# Fitting a nanobody to a Bacteroidia thioredoxin

An arginine juts from a helix of the target, a thioredoxin from Bacteroidia, placing a positive charge beside a patch of prolines, leucines and isoleucines.

Target sequence: MLYTNLNHIESAEEYARILNENENVTIICGRMGPLCIPVYRIAEELEQKYSHVKIYDMEYDNPESYFFHALPEVQNLMEIPFTIYYKNGEVVKATAGLQTKNQIIAILDKEFAAPVNA

Starting nanobody (VHH): QVQLVESGGGSVQAGGSLRLSCAASGSISSDYIMAWFRQAPGKGREGVAVIDYMEFLKDAVKGRFTISQDNAKNTLYLQMNSLKPEDTAMYYCAAIDTDADDADSDGSSPLFYWGQGTQVTVSS

The predicted pose of the binder on its target:
């Protein structure tokens, strides 16, 4: 279990449902370690500013996370957390390891532009 | 900007204890996530423990190590009990600045500030 204020994904069924129901989704897959925790804290802050993006985490060691490990975008990535950006259920960006706030903001702004009348 | 200086390393027999300290220049309570990393010879640097509002440790040291922070002294600690030869490594204190790229920073501030490290050697 991840100790974050983010919404958690605990099953493959939840994962599929979330991607089907939401246009803009970011999923952070990791542990409670010093390389992952900063990314969770950045995401918690940005979640409040990006209401058109749904941000979830999922425990790396969850047996139900096999679909993350199967993604072509993560096959050669060697460092957690994996941060995967989905638009309309398709991966549009994936990163590995620690990121700064501005690196994450740049991806969110590029891939998930705010609605015009938001 | 923060400067970090580790101390308290040394040589100890297996089963022994050491307490590492990391003195920080300036306040560490409001601006940084504090962590301990270690690097054994021939291996990459790995996270050992992190503290923000709660303490988190890697599985191999749970129940043996404790991370704590004294904000009045701007000092981070790692209490290491029941030491094993596999704990032999250079131990590094780290401060992680999640706001480094904010408008109130110059945008070039590093995400990590590292100490020089302190050696821990555990003999069998």

Every structure and every change in binding described here is computed, with nothing measured at the bench. Each trial makes one or more swaps in the reference, the best binder so far. Residues are numbered sequentially along each chain.

## Around the target's Arg41 helix

Problem: Binder Tyr53, in CDR2, only grazes target Arg41. What does Y53Q do?

Solution: The design ranks better and becomes the reference. Gln53 makes no lasting contact, so the contacts leave the gain unexplained.

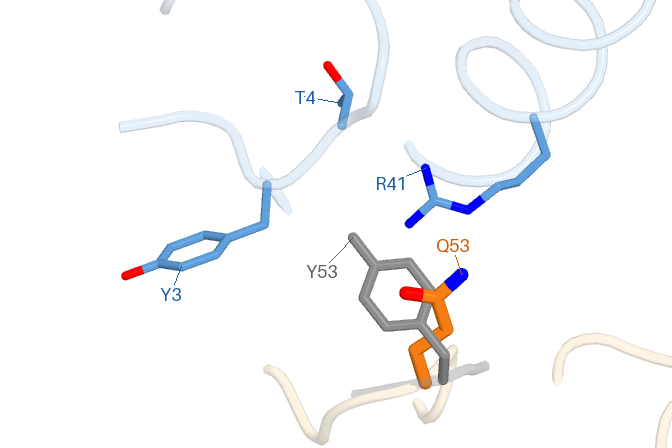
Y53Q, with the old side chain gray, the new one orange, and target Tyr3, Thr4 and Arg41 blue. Dashes in these pictures mark polar contacts in a single prediction; a bond that most other predictions lack is treated as absent in the text.

Problem: Thr98, in CDR3, rests against target Pro38 and Ile42. How does T98V fare?

Solution: Predicted affinity rises, and the swap stays. Valine touches the same residues but has a methyl in place of threonine's hydroxyl, which probably suits these nonpolar partners.

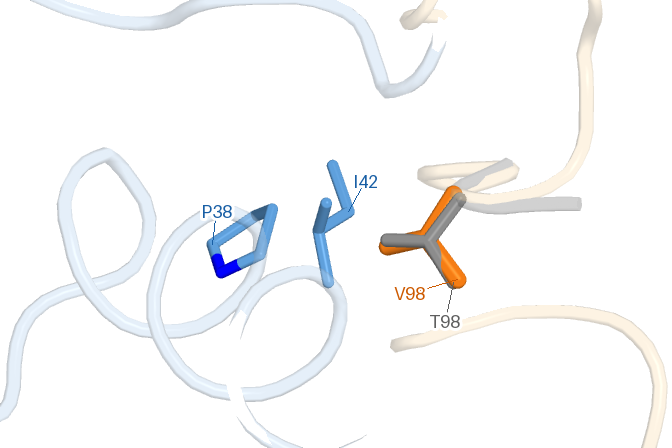
T98V beside target Pro38 and Ile42.

Problem: Binder Gln53 has no stable partner, while CDR3's Leu111 lies against target Leu98 and Thr100. What follows from Q53R+L111R?

Solution: This is a better predicted binder, and both swaps carry forward. Arg53 forms a salt bridge with target Glu44 and leans on Tyr3 and Arg41, despite the latter's like charge. Arg111 has no lasting contact, but binder Ser109 gains packing and a backbone hydrogen bond with target Lys101. These additions may outweigh the lost packing, though neither swap can be credited alone.

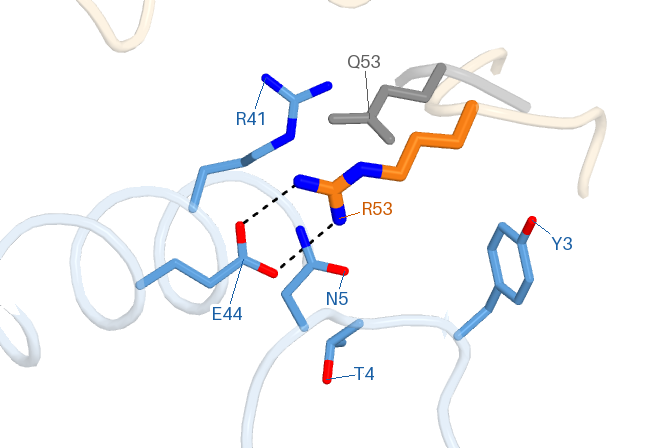
Q53R near target Tyr3, Arg41 and Glu44.

Problem: CDR2's Asp52 touches target Ile37 and forms a salt bridge with Arg41. What happens with D52S?

Solution: The design ranks far worse, and the reference stands. No reliable pose emerges, so the new contacts are unknown. A likely cause is that neutral serine cannot pair with the arginine's charge.

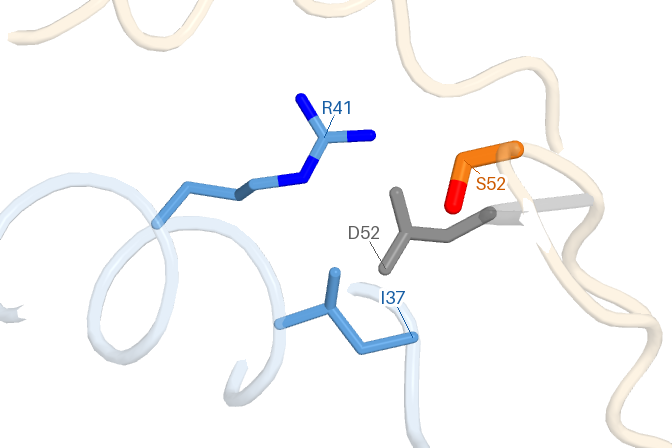
D52S, laid onto the earlier pose, with target Ile37 and Arg41.

## CDR3 along target Leu98 to Asn102

Problem: Binder Gly107 hydrogen-bonds through its backbone to target Asn102. What does G107S change?

Solution: Predicted affinity falls, so glycine stays. Ser107 holds no steady contact, and the lost hydrogen bond may contribute, along with packing lost elsewhere.

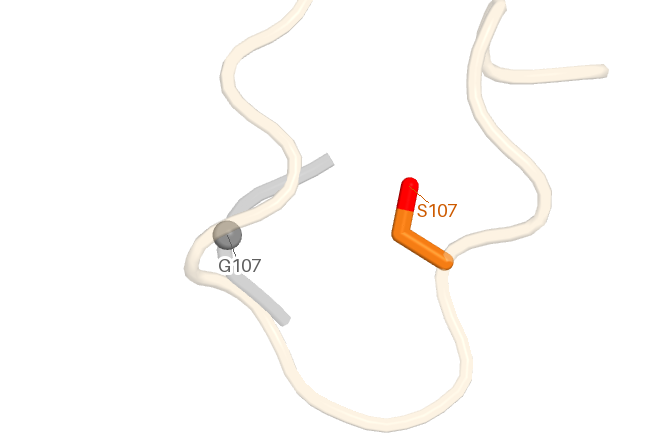
G107S, with the old binder laid onto the new pose.

Problem: Binder Pro110 nestles against target Pro38 and Leu98. How does P110D compare?

Solution: It is a far poorer predicted binder and is dropped. Asp110 finds no partner, and binder Ser109 loses its backbone bond to target Lys101. Proline's ring probably both covers the nonpolar patch and holds the loop in shape.

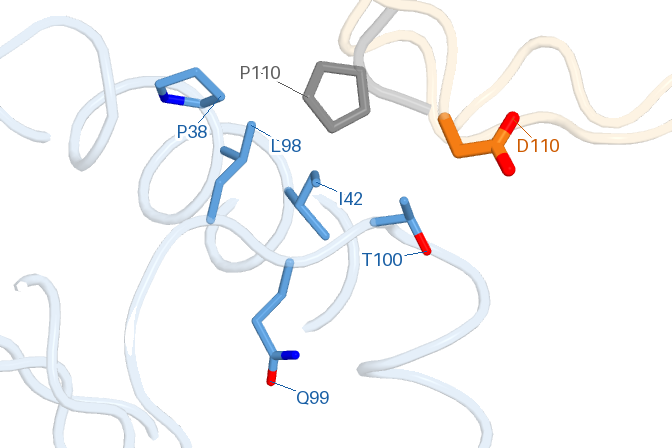
P110D with target Pro38, Ile42 and Leu98.

Problem: Near that same proline, binder Phe112 contacts target Leu35 and Leu98. What comes of P110Q+F112L?

Solution: Predicted affinity falls steeply, and neither swap is kept. The pose shifts, Gln110 makes no stable contact, and Leu112 only brushes target Leu98. The bond from binder Ser109 disappears again. Losing proline could account for this, so the cost of F112L is unknown.

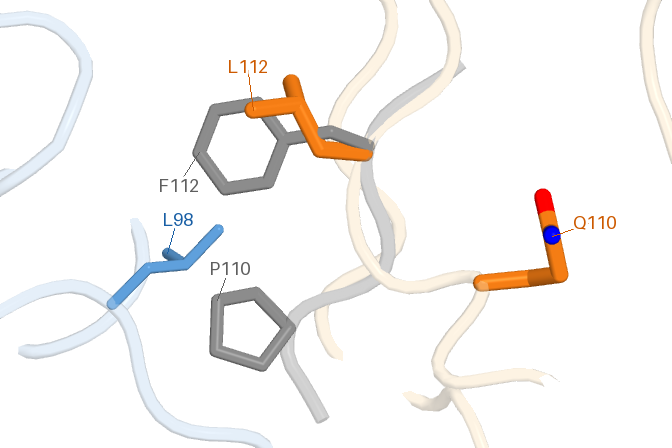
P110Q+F112L near target Leu98, with the old binder laid onto the new pose.

Problem: Binder Ser109 sits against target Lys101, their backbones hydrogen-bonded. What is the effect of S109D?

Solution: The variant ranks worse and is set aside. Asp109 touches target Thr100 and forms no salt bridge with the lysine. The missing backbone bond is the likely cost.

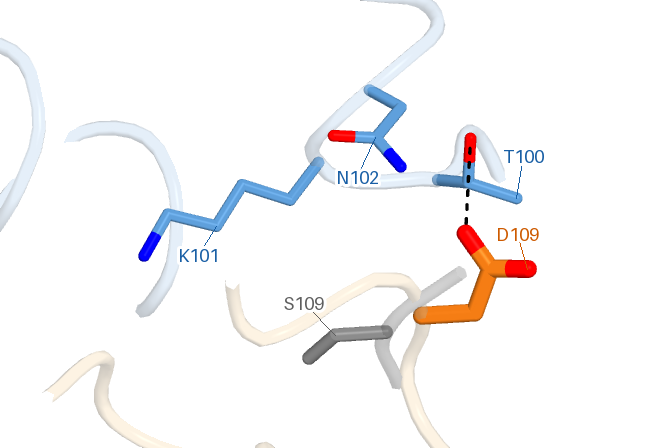
S109D beside target Thr100, Lys101 and Asn102.

## The CDR2 and CDR3 flanks

Problem: In CDR2, Met54 touches target Tyr3, while Lys58 has no regular partner. Where does M54G+K58D rank?

Solution: It ranks better and becomes the reference. Neither new residue holds a target contact, so the contacts reveal neither the reason nor which swap matters.

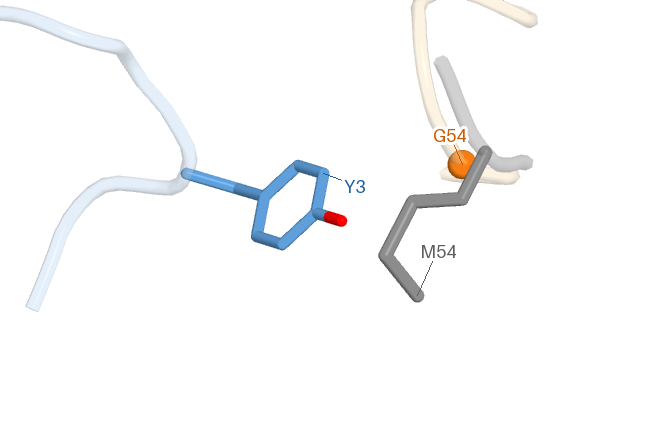
M54G beside target Tyr3.

Problem: Binder Asp52 meets target Ile37 and Arg41, and binder Ser109 bonds to target Lys101. What does D52W+S109D do?

Solution: Predicted affinity falls, and the pair is discarded. Trp52 spreads over target Thr4, Met32, Ile37, Tyr40, Arg41 and Glu44, while Asp109 skims Thr100. The broader packing apparently fails to repay the loss of both the salt bridge and the backbone bond.

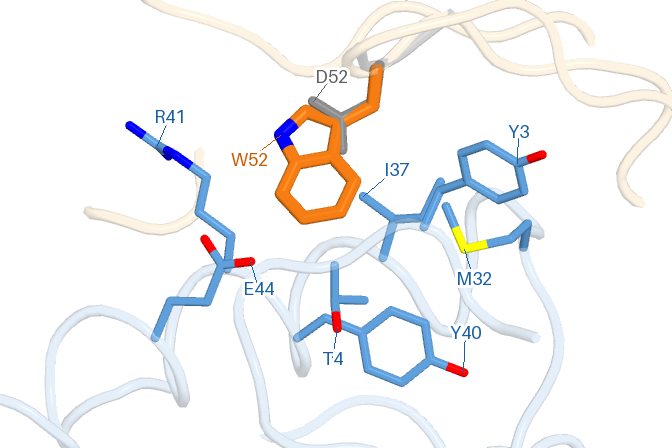
D52W among target Met32, Ile37, Tyr40, Arg41 and Glu44.

Problem: The current reference retains the bond from binder Ser109 to target Lys101. How does S109D alone fare here?

Solution: It gives a poorer predicted binder, so serine remains. Asp109 loses the bond, and a new salt bridge from binder Asp99 to target Lys101 seems not to compensate. This swap could explain the previous result, leaving tryptophan's own effect uncertain.

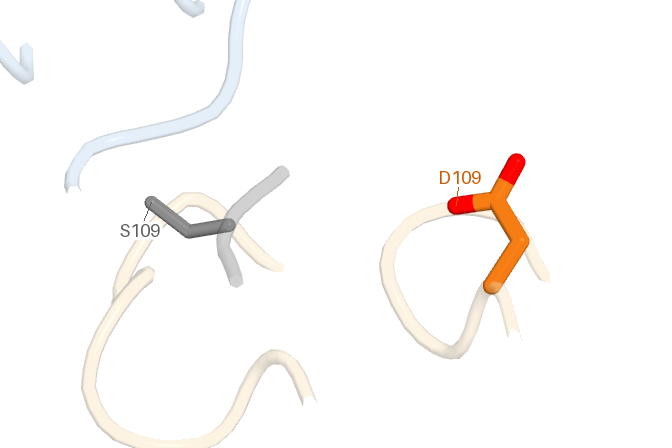
S109D, with the old binder laid onto the new pose.

Problem: Binder Gly107 now only grazes target Asn102. What follows from G107P?

Solution: The ranking is about the same, and the reference is retained. Pro107 lightly touches target Thr100 and Asn102. Since rigid proline is tolerated, a simple need for flexibility is unlikely to explain the serine result.

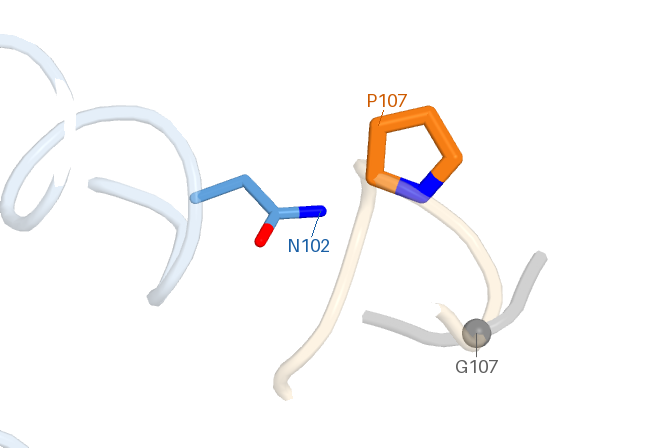
G107P near target Asn102, with the old binder laid onto the new pose.

Problem: CDR3's Asp101 forms a salt bridge with target Lys101. What does lengthening it through D101E do?

Solution: Predicted affinity holds about level, and the swap is not adopted. Glu101 loses the bridge, while binder Asp99 no longer sits near the like charge of target Glu45. These effects may cancel, or the bridge may matter little.

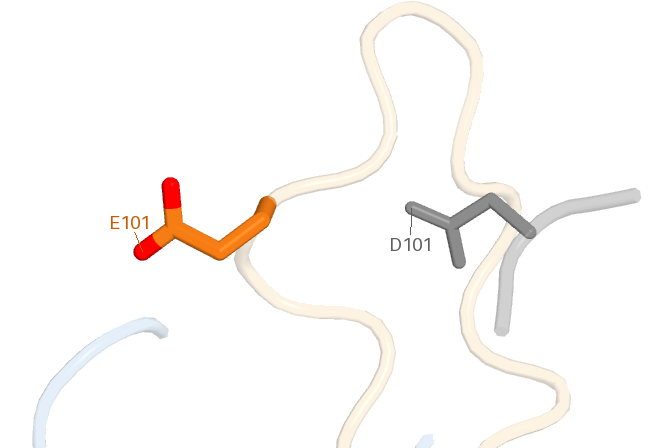
D101E, with the old binder laid onto the new pose.

## Facing target Arg41 and Lys101

Problem: CDR1's Ile33 brushes target Ile37 and Arg41, where binder Asp52 packs and makes its salt bridge. How does I33Y+D52Q fare?

Solution: It ranks far worse and is dropped. In a shifted pose, Tyr33 lies against target Pro38 and Arg41, and Gln52 hydrogen-bonds to that arginine. A neutral bond may be a poor substitute for the charge pair, though tyrosine's bulk could also be responsible.

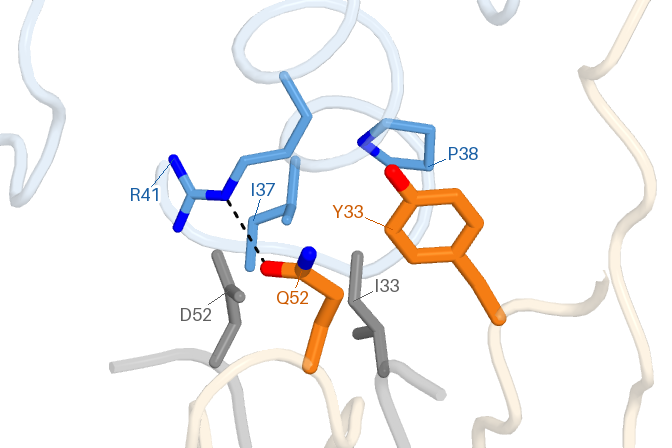
I33Y+D52Q with target Ile37, Pro38 and Arg41.

Problem: Binder Asp101 and Ser109 hold target Lys101 by a salt bridge and a backbone bond, respectively. What comes of D101Y+S109R?

Solution: Predicted affinity falls, leaving the reference unchanged. Tyr101 rests on target Asn102, and Arg109 scarcely reaches Leu35, Leu98 and Thr100. Both links to the lysine vanish, and the single swaps suggest that the backbone bond is the greater loss.

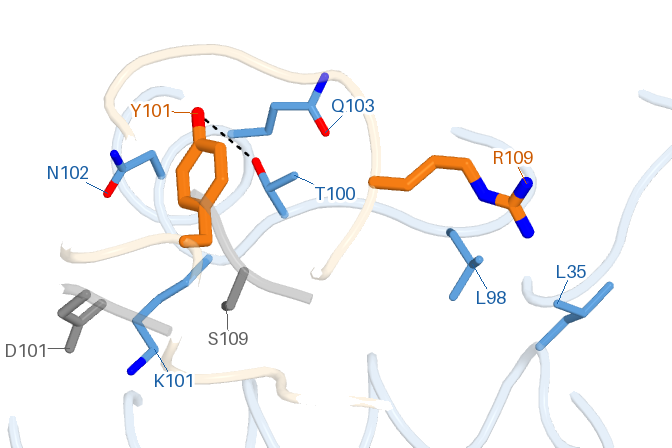
D101Y+S109R near target Leu98, Lys101 and Asn102, with the old binder laid onto the new pose.

## The whole interface

The best design carries Y53R+M54G+K58D+T98V+L111R and ranks far better than the start, with a confidently predicted interface.

Final sequence: QVQLVESGGGSVQAGGSLRLSCAASGSISSDYIMAWFRQAPGKGREGVAVIDRGEFLDDAVKGRFTISQDNAKNTLYLQMNSLKPEDTAMYYCAAIDVDADDADSDGSSPRFYWGQGTQVTVSS

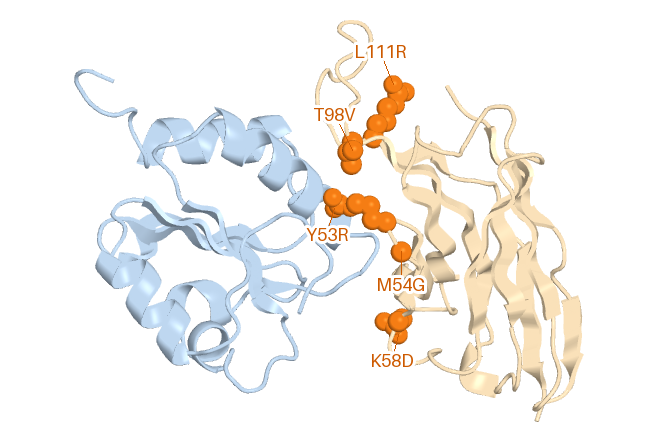
The final complex, with the target pale blue, the binder pale orange, and side chains that differ from the start as orange spheres.

The predictions favor a nonpolar center with well-placed polar links on either side. Binder Phe37, Val50, Phe56 and Ile96, all untested, cover the target from Met32 to Pro38. Beside them, valine is preferred to threonine at binder position 98, and Pro110 and Phe112 lie against target Leu98.

In CDR2, the predictions favor aspartate at position 52, facing target Arg41. Arginine at 53 reaches target Glu44, although its benefit is seen only in a paired swap. In CDR3, they favor serine at 109, with its backbone bonded to target Lys101. Binder position 101 tolerates glutamate, and 107 tolerates proline but not serine.

For predicted affinity, the swaps to avoid are those that remove the charge at binder position 52, put a charged side chain at 109, or trade Pro110 for a polar residue.